The surface this binder covers is a patch of aromatic and aliphatic side chains, supplied largely by strands and helices and bordered by glycine-rich loops. It belongs to a eukaryotic peptidylprolyl isomerase, an enzyme that speeds the cis-trans interconversion of peptide bonds preceding proline. The binder is a nanobody, with three variable loops called CDR1, CDR2 and CDR3.

Target sequence: MWYIEILDAVPADECVTAEAGDFVSVHYRGQILDGMPFDNSYDRGQPIAFKLGSGQVIEGWDQGILGMCIGEKRKLTIPHELGYGEQGIGPIPPKATLIFYTELVDIGGKTKEKKIVRDEL

Starting nanobody: EVQLVESGGGLVEAGGSLRLSCVASGLDFLRYVMAWFRQVPGQEREFVSHIANIFGLTYYADSVKGRFTISRDNAKNAMYLQMNELKPDDTAVYYCAAADLKDYYRLRGGEADFWGQGTQVTVSS

Computed backbone of the complex, before any changes:
Amino acid sequence: MWYIEILDAVPADECVTAEAGDFVSVHYRGQILDGMPFDNSYDRGQPIAFKLGSGQVIEGWDQGILGMCIGEKRKLTIPHELGYGEQGIGPIPPKATLIFYTELVDIGGKTKEKKIVRDEL
Amino acid sequence: EVQLVESGGGLVEAGGSLRLSCVASGLDFLRYVMAWFRQVPGQEREFVSHIANIFGLTYYADSVKGRFTISRDNAKNAMYLQMNELKPDDTAVYYCAAADLKDYYRLRGGEADFWGQGTQVTVSS
């Protein structure tokens, strides 16, 4: 089953939003549904970077990260059709449902800022 | 124009090491699962290893597992194969190959979207 859970929301007035075509940096922890972890970017101390919506990552990521705010955390439950499919890859077995805990760290060319409401009346 | 150019082949004694390189141009490197194949004349091309662009997920043929390491440098549009503990049976022409991430499963069936020219590896006993 495919779905997205927002784990750590960002207020709408503080949201710098990831859009298709953006170069995004994402920290993540990945595991098989009810199974073994297979990767963790936090342990390496570096997020991964890619062009969102361009097929550089599995489709479940291109869809699941779209619209995230910088600083937002999401849990992505990705069926194999949107992941690595019927054959799997490396430690990921055939037809695996994947769980990713993601954090959007940065968007190239976009900066997280609070909008300051002018106080002059 | 897509090009895959291999280098690093040569003659080495059994038990030795070589590092192959493949530099890609004319494609969106991050969209491709990169792979190494090898071929001995008169035999079918043999899958060696592939590597996904993100997450660093790798897969190896049983005959090379534990001895060969595939890696990639996305900033340089390059893929590498570190070959250790080489055996005479590893003698072959090694080919770089690329398949779109959505179709990567074709690699283990011997198919790819793009192929390099190959680099000769010869392991003497």

Every structure and binding outcome here is a computer prediction, not a measurement. Residues are numbered sequentially along each chain, not by an antibody scheme. Changes are always made in the binder, and each mutant is built on and compared with the best design so far, called the reference. Our first reference is the starting nanobody, which cannot be placed on the target with confidence.

Let's talk about Arg31 to Gln, in CDR1, where the arginine has no contacts we can trust. The change is predicted to hurt binding. The mutant has no reliable pose either, so we cannot say why giving up this positive charge should matter. Arg31 stays.

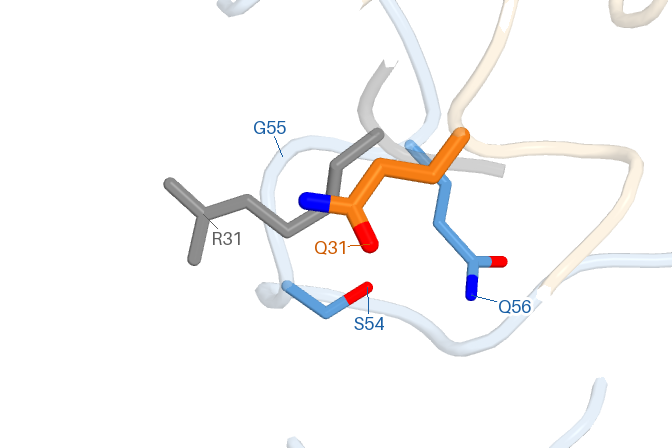
Arg31 to Gln, with the old side chain in gray, the new one in orange, and target residues Ser54, Gly55 and Gln56 in blue. Each close-up shows one of several predicted models, with close polar atoms joined by dashes; the text counts only contacts that most of the models share.

The next mutant pairs Phe55 to Trp in CDR2 with Arg108 to His in CDR3, both at positions whose partners are unknown. Predicted affinity goes down. Placement remains uncertain, and the effect of the larger ring cannot be separated from that of losing the arginine. Neither change is kept.

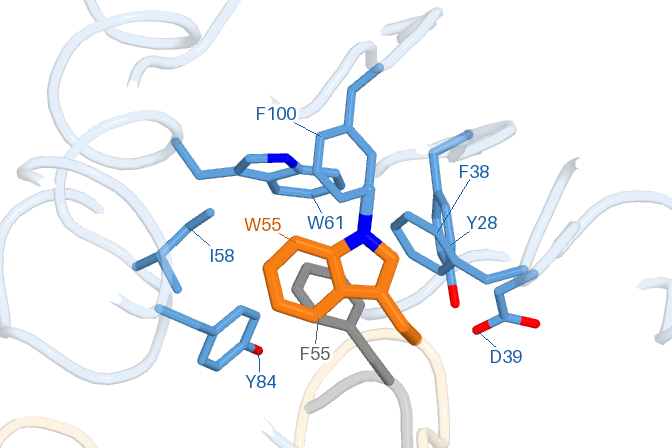
Phe55 to Trp, with target residues including Tyr28, Phe38, Trp61, Tyr84 and Phe100.

Now take Leu57 to Ile, in CDR2, again with no dependable contacts to start from. The modelled interface is plausibly as stable as before. Moving a branch preserves size and hydrophobicity, which may be why little happens, though there is still no firm pose to inspect. We keep Leu57.

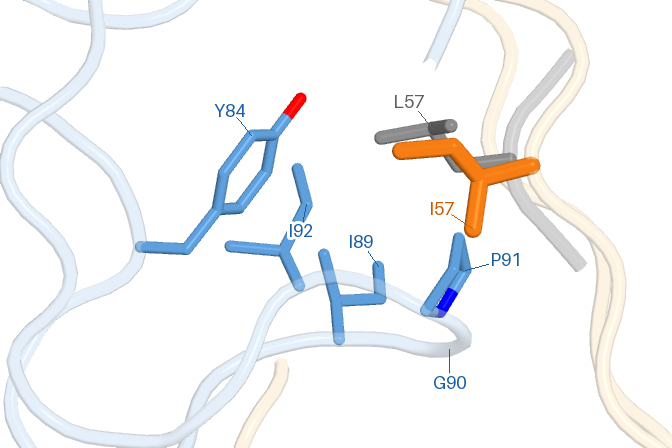
Leu57 to Ile, with target residues Tyr84, Ile89, Gly90, Pro91 and Ile92.

Phe55 to His in CDR2 and Tyr105 to Ser in CDR3 together replace two aromatic residues whose contacts are unsettled. Relative to the reference, predicted binding is essentially unchanged, and the pair is set aside. Since neither design docks convincingly, this is weak evidence that either original ring is dispensable.

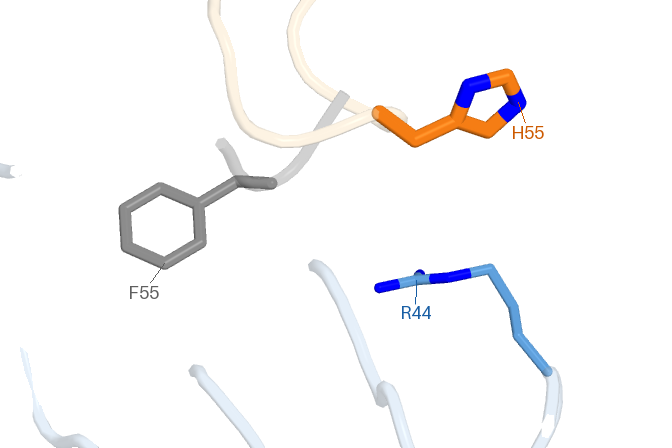
Phe55 to His, with the old binder laid onto the new pose and target residue Arg44 drawn.

Consider Leu30 to Val in CDR1 together with Leu101 to Arg in CDR3. Neither leucine has an established partner. The pair is predicted to make little difference to binding, so the reference stands. The pose is still unresolved, and a flat result could mean either two neutral changes or two that cancel.

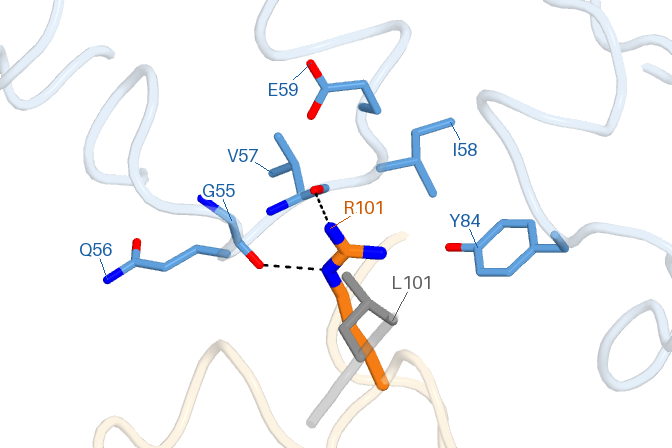
Leu101 to Arg in the double mutant, with target residues Gly55 through Glu59 and Tyr84.

Another mutant combines Leu30 to Thr in CDR1 with Asn53 to Ser in CDR2, where the original contacts are likewise uncertain. Computed affinity falls. Both side chains get smaller, but without a credible pose we have no structural explanation and cannot blame either alone. Both changes are dropped.

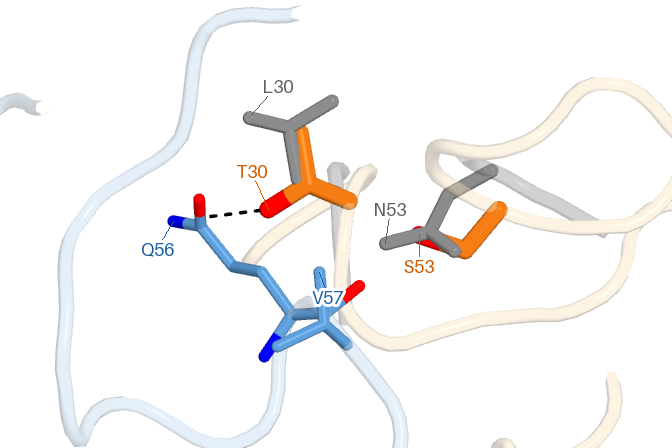
Leu30 to Thr and Asn53 to Ser, with target residues Gln56 and Val57.

Now take Leu101 to Arg by itself, the leucine's contacts still being unknown. The modelled interface is plausibly more stable, and this mutant becomes the reference. There is now a pose to read, in which Arg101 hydrogen-bonds to the backbone of target Gly55 and Val57. Arginine has a long reach and donor groups suited to exposed carbonyls, so it probably anchors the binder in a way leucine cannot. Looking back, Val30 appears to have cancelled this gain in the double mutant.

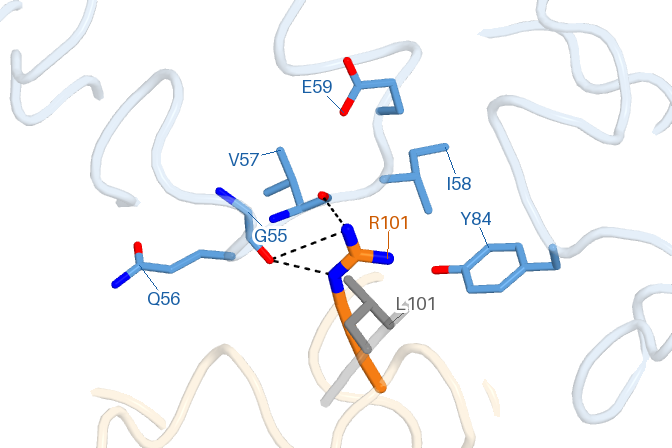
Leu101 to Arg alone, with target residues Gly55 through Glu59 and Tyr84.

Thr58 to Arg changes a CDR2 residue that only grazes target Gly90 and Pro91. Relative to the reference, predicted binding deteriorates. The mutant can no longer be placed reliably, and Thr58 stays. Such light contacts do not explain the loss, though a long, charged side chain might disturb the way CDR2 sits.

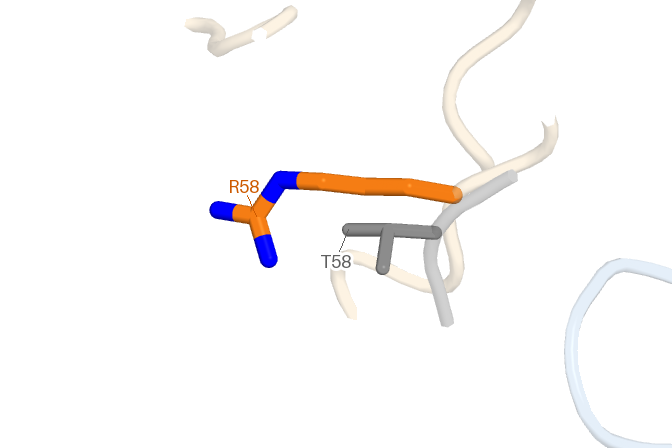
Thr58 to Arg, with no target residue close enough to be drawn.

Let's turn to Leu30 to Ile combined with Phe55 to Met. In the reference, Leu30 rests against target Phe50 and Gln56, while Phe55 sits among target Tyr28, Phe38, Ile58, Trp61, Tyr84 and Phe100. The pair is predicted to hurt binding badly and is discarded. No trustworthy pose survives. Taking a ring out of so aromatic a pocket is a reasonable suspect, but this mutant alone cannot divide the blame.

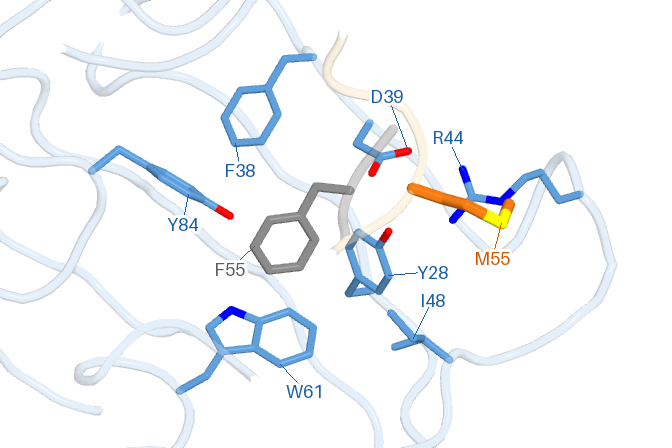
Phe55 to Met in the double mutant, with target residues including Tyr28, Phe38, Ile48, Trp61 and Tyr84.

Next comes Ile54 to Phe, in CDR2, where the isoleucine leans on target Val57. Predicted affinity goes up, and Phe54 joins Arg101 in the reference. The ring keeps the contact with Val57 and also reaches target Ile48, Phe50 and Gln56, probably covering surface that the shorter side chain left open. Other contacts shift too: binder Tyr104 now packs against target Gly88, while binder Leu30 loses target Phe50 and binder Phe55 loses target Ile58.

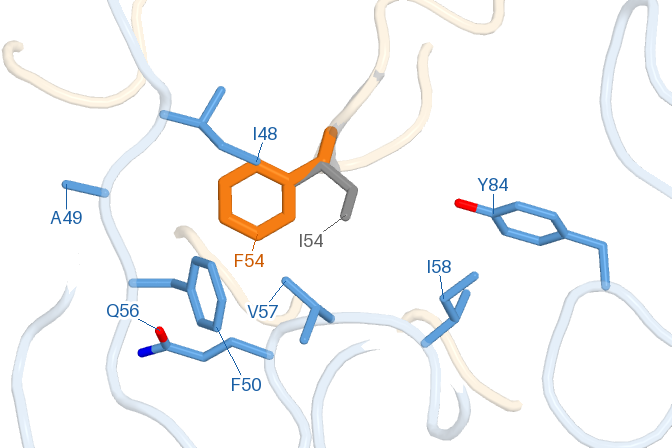
Ile54 to Phe, with target residues including Ile48, Phe50, Gln56 and Val57.

Gly56 to Pro alters a CDR2 residue that just brushes target Asp39. The modelled interface is plausibly far less stable, so the glycine is retained. The mutant has no dependable pose. Glycine allows backbone angles that proline forbids, so a likely cause is distortion of the loop that presents the binder's Phe54 and Phe55.

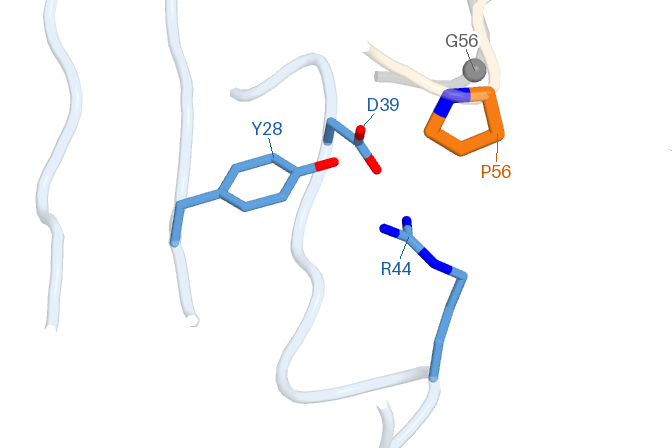
Gly56 to Pro, with target residues Tyr28, Asp39 and Arg44.

Phe54 to Met replaces the ring lying against target Ile48, Phe50, Gln56 and Val57. Relative to the reference, predicted binding deteriorates sharply. Methionine still touches Ile48 and Val57 but loses Phe50 and Gln56. Isoleucine, methionine and phenylalanine are all hydrophobic, so the preference seems to be for a broad, rigid ring. Phe54 stays.

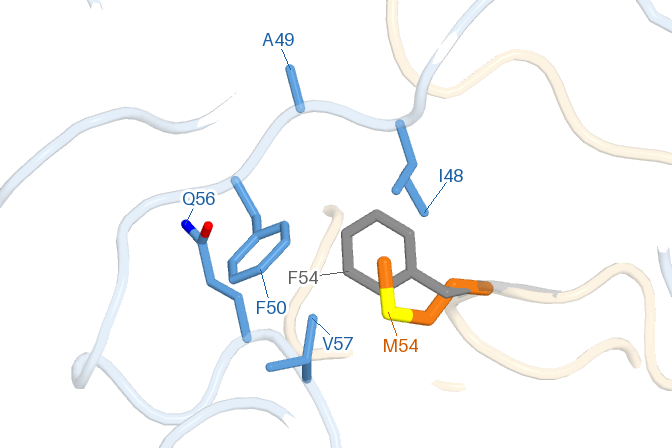
Phe54 to Met, with target residues Ile48, Ala49, Phe50, Gln56 and Val57.

Let's talk about Phe55 to Met on its own. This phenylalanine currently contacts target Tyr28, Phe38, Ile48, Trp61, Tyr84 and Phe100. The change is predicted to hurt binding severely and is not kept. The pose becomes uncertain, presumably because a flexible thioether cannot reproduce the packing of one ring among others. This change could account for the earlier loss alongside Ile30, although the reference differed then and Ile30 was not tested alone.

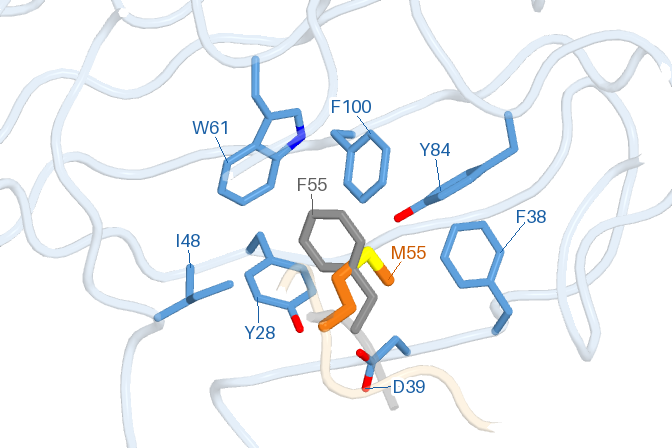
Phe55 to Met alone, with target residues including Tyr28, Phe38, Trp61, Tyr84 and Phe100.

Tyr104 to Asn changes a CDR3 residue that hydrogen-bonds to the backbone of target Gly88 and packs against Gly88 and Ile89. Computed affinity drops, and the reference stands. Asparagine retains only the contact with Ile89. It can form hydrogen bonds, but is probably too short to make this one.

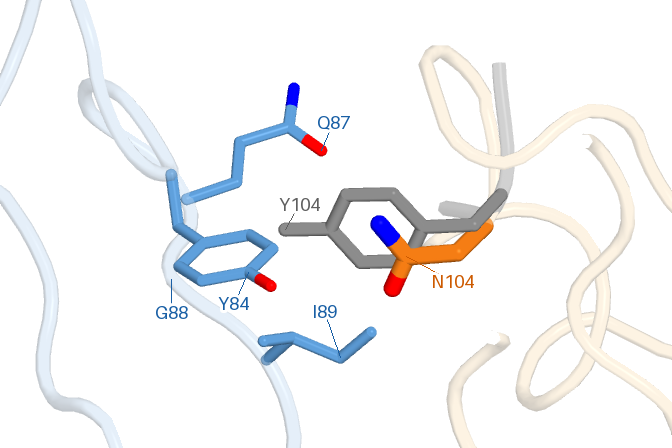
Tyr104 to Asn, with target residues Tyr84, Gln87, Gly88 and Ile89.

Now combine Asp28 to Glu in CDR1 with Tyr104 to His. The aspartate hydrogen-bonds to target Gln56, and the tyrosine engages target Gly88 and Ile89 as just described. The modelled interface is plausibly more stable, and both changes are carried forward. Glu28 keeps the bond to Gln56. His104 keeps the backbone bond to Gly88 and the packing against Ile89, though it no longer packs against Gly88. A polar ring may preserve a geometry that asparagine cannot, but these contacts do not explain the gain, and neither change can be credited alone.

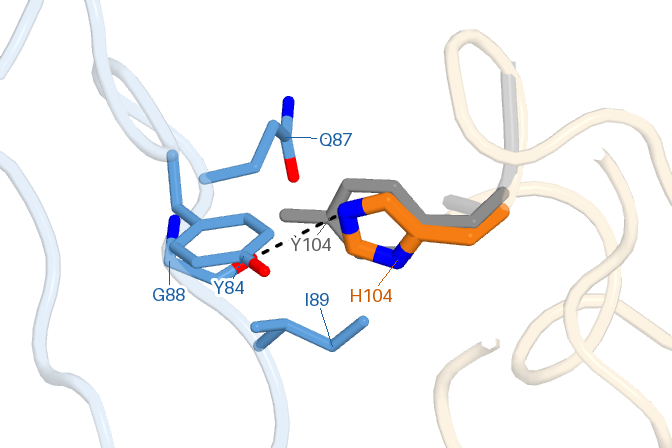
Tyr104 to His, with target residues Tyr84, Gln87, Gly88 and Ile89.

That mutant is the best design overall, carrying Asp28 to Glu, Ile54 to Phe, Leu101 to Arg and Tyr104 to His. It is predicted to bind far better than the starting nanobody, and its interface is modelled with moderate confidence.

Final nanobody: EVQLVESGGGLVEAGGSLRLSCVASGLEFLRYVMAWFRQVPGQEREFVSHIANFFGLTYYADSVKGRFTISRDNAKNAMYLQMNELKPDDTAVYYCAAADRKDHYRLRGGEADFWGQGTQVTVSS

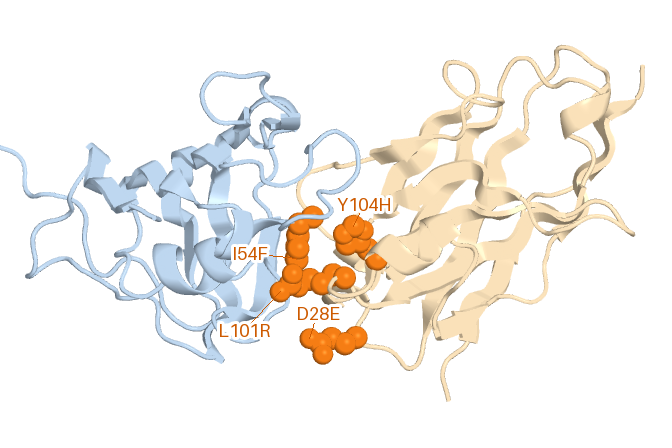
The whole final complex, with the target in pale blue, the binder in pale orange, and side chains that differ from the start as orange spheres.

What does this target want from a binder? The predictions favor a hydrophobic core supplied by CDR2. Phe54 covers target Ile48, Phe50, Gln56 and Val57, while Phe55 fills the pocket formed by target Tyr28, Ile48, Ile58, Trp61, Tyr84 and Phe100. Beside them, binder Leu57 lies against target Phe38, Tyr84, Ile89, Pro91 and Ile92.

Around that core, the predictions favor side chains that can hydrogen-bond to the backbone of the target's loops: arginine at binder position 101 for target Gly55 and Val57, and a polar ring, histidine or tyrosine, at position 104 for target Gly88. In the final model, binder Arg31 also bonds to the backbone of target Ser54 and Gly55, and binder Glu28, Leu30 and Asn53 all engage target Gln56, though their separate contributions are less certain.

The predictions argue against methionine in place of either core phenylalanine, proline at binder position 56, arginine at 58, glutamine at 31 and asparagine at 104. They favor keeping flat aromatic rings at the center, a glycine in the loop that carries them, and hydrogen-bond donors with enough reach at the rim.